User: This antibody Fv is designed against a DUF4248 domain-containing protein from Bacteroidota. How does it sit?
Target: MNTQNLTVKRPITIRPASIKELADMYEMDRKTMARWLKPHVERIGERIGWYYNVRQMEIIFEVLGFPPCMDNP
Starting design: VH: DVQLVESGGGLVQPGGSRKLSCAASGFTFSSHSMHWVRQAPEMGLEWVAYISKGGRMKYYGDTVKGRFTISRDNPKNTLFLQMTSLRSEDTAMYYCARDDNSDDDDLYPMDYWGQGTSVTVSS VL: NIMLTQSPSSLAVSAGERVTMSCKSTQSLLFEEDNKNLLAWYQQKPGQSPKLLIYWASTRDSGVPDRFTGSGSGTDFTLTINSVQPEDLAVYYCHQHLFLSTFGGGTKLEIK

The two are predicted to dock like this:
């Protein structure tokens, strides 16, 4: 996405993300993100490789709320 | 060295509003997440709110969700708690507390607390 | 939500006696990546703000006397004072910071 698209409201699109990408969305470091996900691991499941899939991301957003970059249009 | 000074408390009527401030000094304020914690008279500690170092992530205890808003002004080293729809059970000493320095990656708990500011909700 | 239950709610002992108090969590507080239990103990003396005593279940904060000992892991934690002094009159709170923040109900220590 180029800089011109940064001013447009984004649709709610849930994509796979690494723990680093997820931490950036929530304004925390990777270790803090891992810590906050830990109590919810039974619902979320373990990462596959270094990514969470779309279903896992949906659950993460349900238990932690949407991060600021994902406005609900 | 590290100082947190709360202000803005006082007497308020039920249904009223009040904004608390916490002035920080002696550390890099913008590098720390911050909390509000309250203590009703003769009661234990109750966590109220959390705000991330950048101010974009905010979380609230169930008893205040929807009525209180945490915010921060990093250039002014100030933390805020906007309280609305106040009830008698909100009567408490309100403390601000410093959280974990995320740059250190050390998982420390709240290490410094202010002296508190008293809010009394009474008709 | 992670809940913490402290016991007893209060106790009274003579100076020099050994005291134990308990904190139990509804979920494990062990952060396995760092092998740290994210459980802290705070002391609140009358009329004062809470003061950090113990973090990571068993590490004393700077300046805390060695008569204060934290122990336990996972869901069960203990604060022990090995020779209570008159200045230890306080309420003691356990606190978890694994996810958000939760305080226990407190244990009030009185000196006879």
């Amino acid at each position: 996405m180029n800089t011109q698209n940064l001013t447009v409201k984004r649709p709610i699109t849930i994509r796979p993300a690494s723990i680093k990408e997820l931490a950036d969305m929530y304004e925390m470091d990777r270790k803090t993100m891992a810590r906050w996900l830990k109590p919810h691991v039974e619902r979320i499941g373990e990462r596959i490789g270094w990514y969470y899939n779309v279903r896992q991301m949906e659950i993460i957003f349900e238990v932690l709320g949407f991060p600021p970059c994902m406005d609900n249009p | 060295d590290v100082q947190l000074v709360e202000s803005g408390g006082g007497l308020v009527q039920p249904g009223g509003s009040r904004k608390l401030s916490c002035a920080a000094s002696g550390f890099t304020f913008s590098s720390h997440s911050m909390h509000w914690v309250r203590q009703a008279p003769e009661m234990g500690l109750e966590w109220v709110a959390y705000i991330s170092k950048g101010g974009r992530m905010k979380y609230y205890g169930d008893t205040v969700k929807g009525r209180f808003t945490i915010s921060r002004d990093n250039p002014k080293n100030t933390l805020f708690l906007q309280m609305t729809s106040l009830r008698s059970e909100d009567t408490a000493m309100y403390y601000c507390a410093r959280d974990d320095n995320s740059d250190d990656d050390d998982l420390y708990p709240m290490d410094y607390w202010g002296q508190g500011t008293s809010v009394t909700v009474s008709s | 939500n992670i809940m913490l239950t402290q016991s007893p709610s209060s106790l009274a002992v003579s100076a020099g006696e050994r005291v134990t108090m308990s904190c139990k969590s509804t979920q494990s507080l062990l952060f396995e990546e760092d092998n740290k239990n994210l459980l802290a103990w705070y002391q609140q003396k009358p009329g004062q703000s809470p003061k950090l005593l113990i973090y990571w279940a068993s590490t004393r904060d700077s300046g805390v006397p060695d008569r204060f000992t934290g122990s336990g892991s996972g869901t069960d934690f203990t604060l022990t004072i090995n020779s209570v002094q008159p200045e230890d009159l306080a309420v003691y709170y356990c606190h978890q910071h694994l996810f958000l923040s939760t305080f226990g109900g407190g244990t009030k220590l009185e000196i006879k």

Reply: The predictions give it no dependable placement on the target. Every structure and change in binding here is computed, not measured. The heavy chain (HC) and light chain (LC) are each numbered sequentially, and each mutant is built on and compared with the reference, the best design so far.

User: What would you expect from D to Y at position 105, in HC CDR3?

Reply: Expect roughly unchanged binding. Neither the acidic nor the aromatic version settles on the target, so there are no contacts to compare.

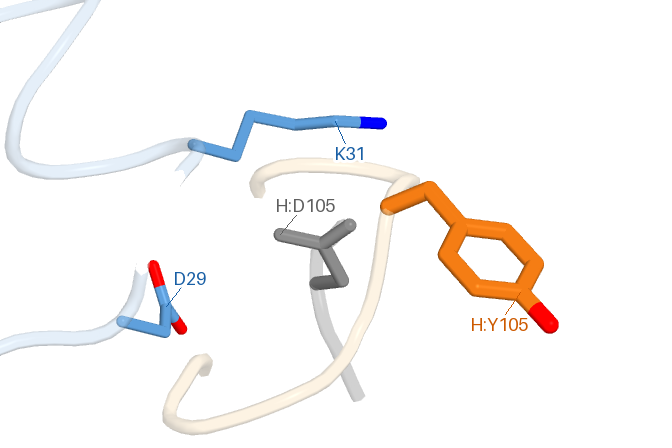
HC D to Y at position 105, with the old side chain gray, the new one orange and target D29 and K31 blue. Only one of the repeated predictions is pictured each time, with dashes for its possible hydrogen bonds; the discussion ignores those that don't recur across predictions.

User: Does G to N at position 54, in HC CDR2, help or harm?

Reply: Neither, as predicted. The loop acquires a polar side chain, but the placement stays uncertain.

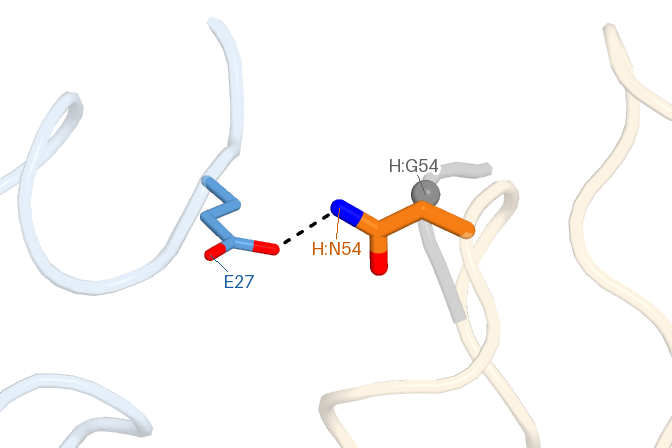
HC G to N at position 54, with target E27.

User: Is D to A at position 100, in HC CDR3, affinity-enhancing or affinity-reducing?

Reply: Expected to be neither. Removing this negative charge leaves the docking unresolved.

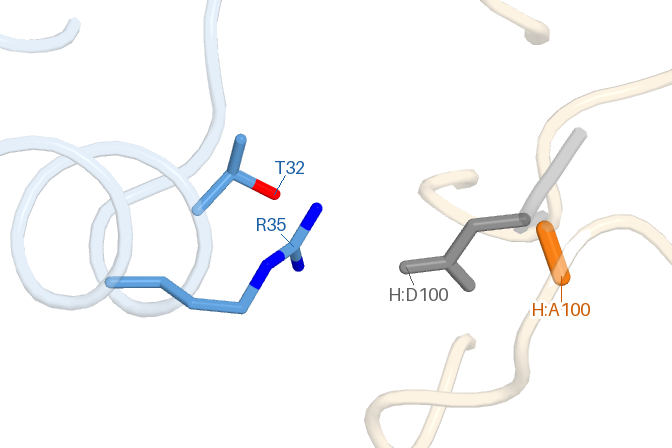
HC D to A at position 100, with target T32 and R35.

User: Would Y to V at position 59, in HC CDR2, loosen the hold?

Reply: Yes, the predicted hold loosens. Valine lacks tyrosine's ring and hydroxyl, but neither design docks reliably enough to show what is lost.

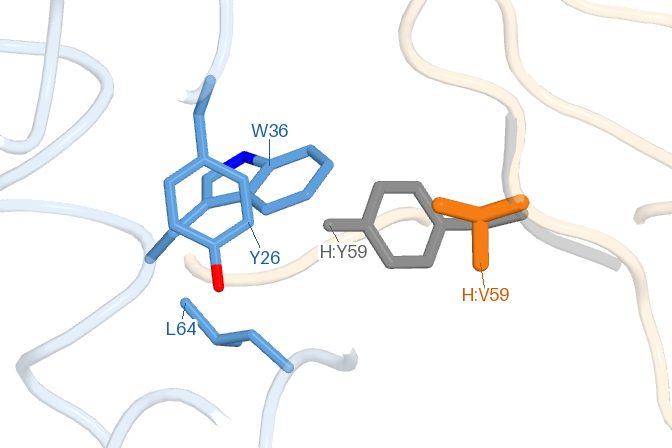
HC Y to V at position 59, with target Y26, W36 and L64.

User: What would you expect from Y to N at position 50, in the same loop?

Reply: Expect weaker binding, likely. A small amide replaces a large ring, though without a settled placement the cause is unclear.

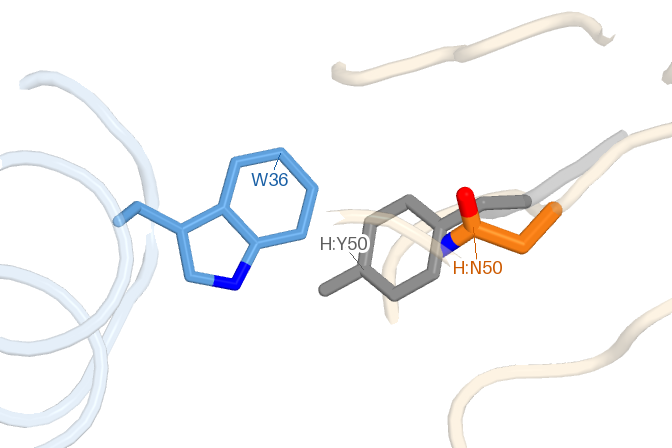
HC Y to N at position 50, with target W36.

User: Tell me plainly whether Y to T at HC position 50 helps or harms.

Reply: It harms predicted binding, again with no reliable contacts. Both smaller polar residues fare worse, which suggests the aromatic bulk is useful.

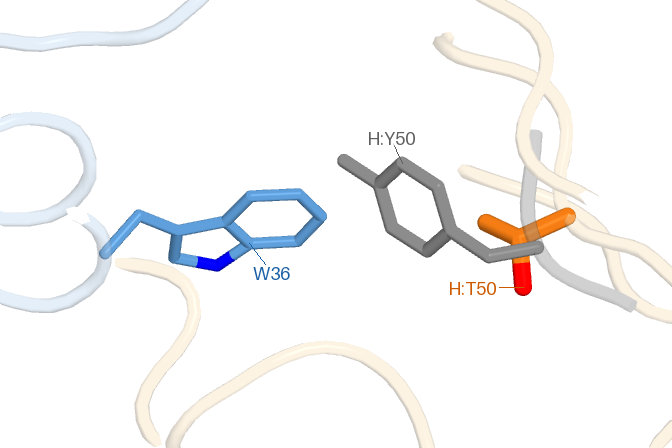
HC Y to T at position 50, with target W36.

User: Is S to V at position 52, in HC CDR2, enhancing or reducing?

Reply: Expected to be neither. Trading the hydroxyl for a nonpolar branch leaves the placement in doubt.

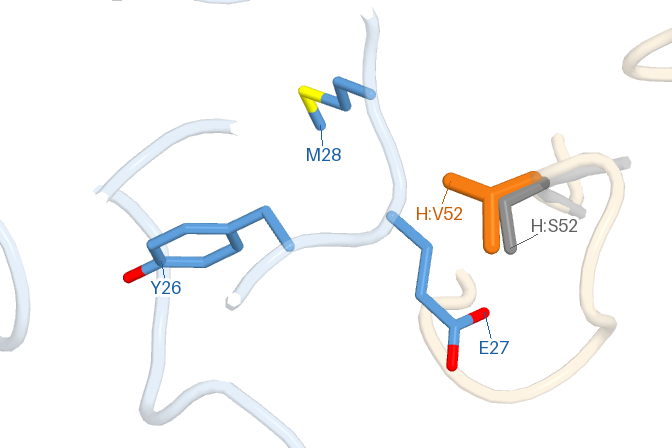
HC S to V at position 52, with target Y26, E27 and M28.

User: Would D to Q at HC position 100 loosen the hold?

Reply: No, the modelled hold is about the same. Where the reference has no clear contacts, the glutamine only grazes target D29, T32 and R35. As with alanine, the charge seems dispensable in this background.

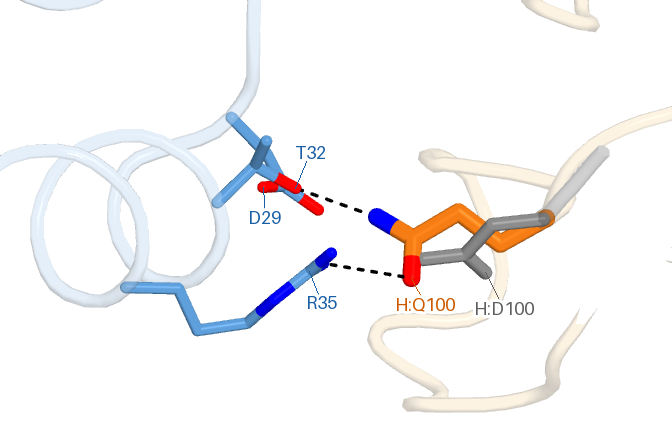
HC D to Q at position 100, with target D29, T32 and R35.

User: What would you expect from S to N at HC position 52?

Reply: Expect stronger binding, probably. The serine design has no settled placement, whereas HC N52 hydrogen-bonds to the backbone of E27 in a target loop. The amide reaches farther than serine and has polar groups that valine lacks, which may explain the gain. This mutant becomes the reference.

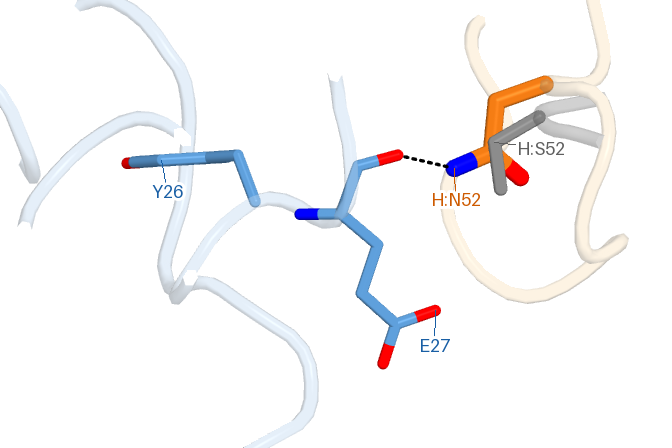
HC S to N at position 52, with target Y26 and E27.

User: Does F to L at position 99, in LC CDR3, help or harm?

Reply: It harms predicted binding greatly. LC F99 rests against target W36, P39, H40 and L64, and with leucine the complex loses its defined placement. This largely nonpolar patch seems to need a broad, flat ring, which leucine cannot supply.

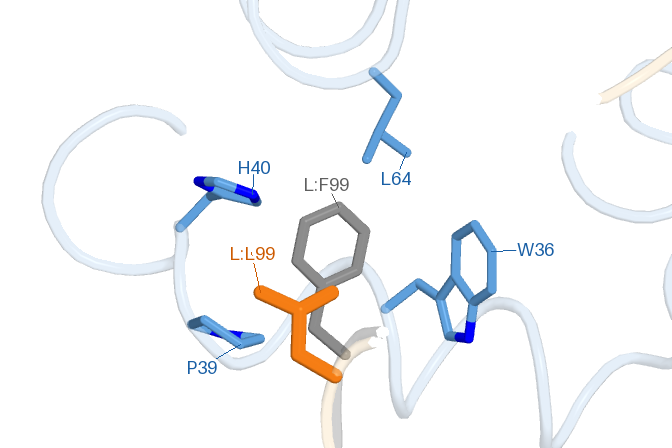
LC F to L at position 99, with target W36, P39, H40 and L64.

User: Is L to F at position 38, in LC CDR1, enhancing or reducing?

Reply: Expected to be enhancing. Both residues lie against R35 on a target helix, but a ring may suit arginine's flat, charged end better. Elsewhere, HC D106 gains a salt bridge to target R35, and hydrogen bonds form from HC N52 to target E27 and from the HC D105 backbone to target D29. HC L107 and LC F31 lose touch with target K31, as does LC I2 with target P39, so the benefit may come partly from resettling. The substitution joins HC N52 in the reference.

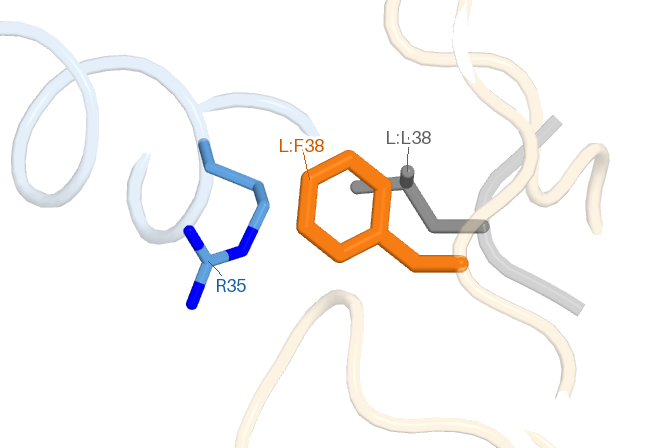
LC L to F at position 38, with target R35.

User: Would L to R at position 30, in LC CDR1, loosen the hold?

Reply: No, the predicted hold is about the same. Either side chain merely brushes target K38, probably too lightly for the charge to matter.

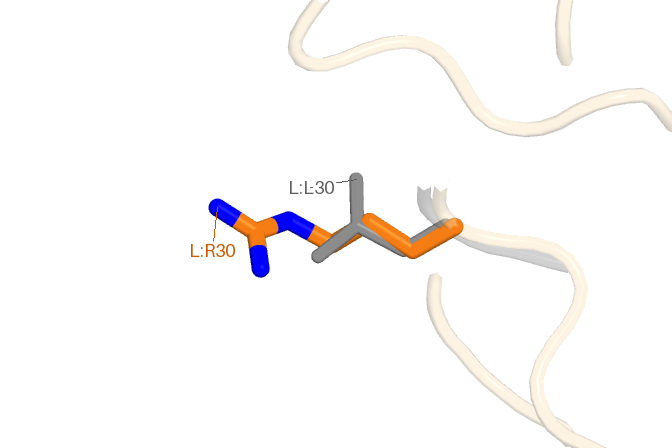
LC L to R at position 30, with no target residue close enough to draw.

User: What would you expect from L to T at position 100, in LC CDR3?

Reply: Expect weaker binding, likely. Both residues touch target W36, but the smaller, more polar threonine probably covers its ring less well. HC CDR3 also loses backbone hydrogen bonds, from D105 to target D29 and from D106 to target R35, along with D106's contact with target T32.

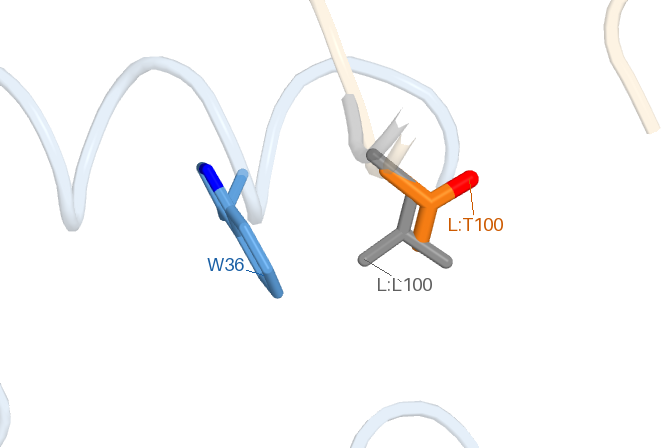
LC L to T at position 100, with target W36.

User: Does L to F at position 98, in LC CDR3, help or harm?

Reply: It helps predicted binding greatly. The phenylalanine keeps leucine's backbone hydrogen bond to target R35 and its packing against R35 and K38, and also reaches target P39. LC F31 gains contact with target K31 and K38. Fuller coverage of this helical surface apparently outweighs losing the HC D105 backbone bond to target D29 and the HC D106 contact with target T32. This mutant is the new reference.

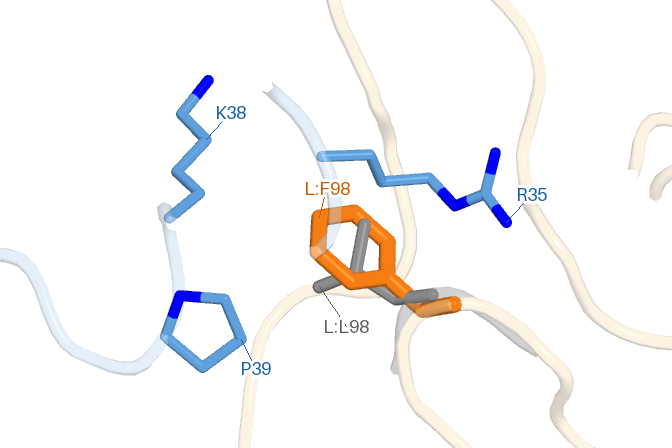
LC L to F at position 98, with target R35, K38 and P39.

User: Is E to Q at position 32, in LC CDR1, enhancing or reducing?

Reply: Expected to be neither. Glutamate's salt bridge to target K38 gives way to no lasting contact, and HC D105 slips off target D29. The bridge may be exposed to water and worth little.

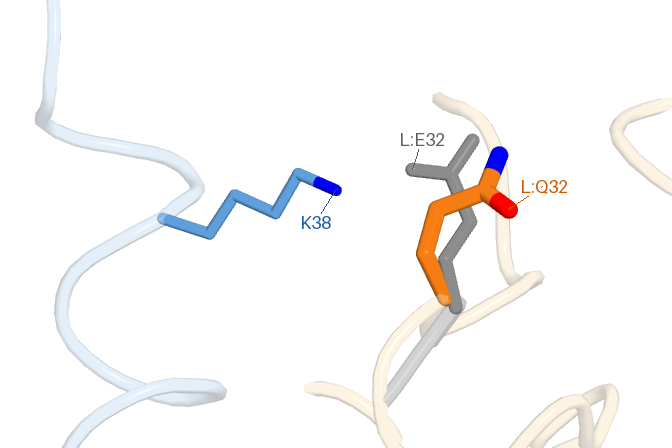
LC E to Q at position 32, with target K38.

User: Would F to W at position 31, in LC CDR1, loosen the hold?

Reply: Yes, the modelled hold loosens. LC F31 lies along target K31, A34, R35 and K38. Tryptophan keeps all but K31, and HC D105 loses contact with target D29. The larger ring may fit this helix face less neatly.

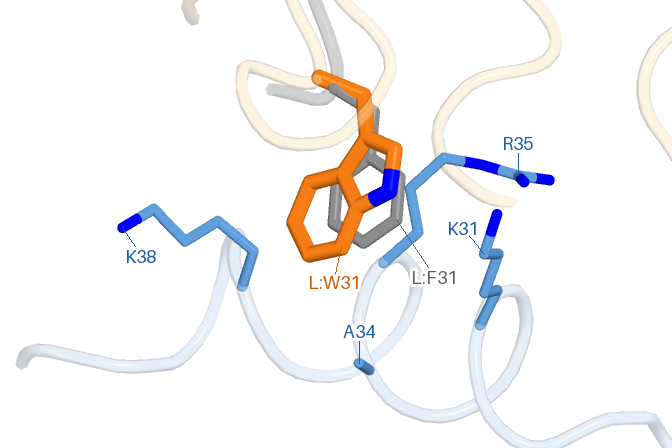
LC F to W at position 31, with target K31, A34, R35 and K38.

User: Which design is best overall?

Reply: The one combining HC N52, LC F38 and LC F98. It is predicted to bind far better than the start, with moderate confidence in the interface.
Final design: VH: DVQLVESGGGLVQPGGSRKLSCAASGFTFSSHSMHWVRQAPEMGLEWVAYINKGGRMKYYGDTVKGRFTISRDNPKNTLFLQMTSLRSEDTAMYYCARDDNSDDDDLYPMDYWGQGTSVTVSS VL: NIMLTQSPSSLAVSAGERVTMSCKSTQSLLFEEDNKNFLAWYQQKPGQSPKLLIYWASTRDSGVPDRFTGSGSGTDFTLTINSVQPEDLAVYYCHQHFFLSTFGGGTKLEIK

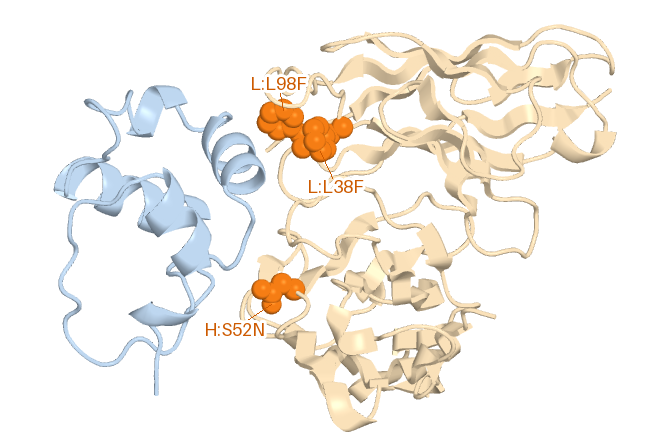
The whole final complex, target pale blue and binder pale orange, with side chains that differ from the start as orange spheres.

User: What does this target want from a binder?

Reply: The predictions favor aromatic and nonpolar cover across the helical surface around target R35 and W36. That means phenylalanine at LC 31, 38 and 98 against R35 and its neighbors, phenylalanine at LC 99 on the W36, P39, H40 and L64 patch, and leucine at LC 100 against W36.

Polar contacts complete the modelled interface. Asparagine is favored at HC 52, bonding to target E27. HC R56 pairs with target E27, HC D106 with target R35 and LC D34 with target K31, though no substitution tests these salt bridges. HC Y59 touches target W36 and bonds to the target L64 backbone, which may explain why valine fares worse.

The predictions disfavor shrinking HC Y50, HC Y59, LC L100 and especially LC F99, or enlarging LC F31 to tryptophan. Charge at LC 30 and 32 appears to matter little.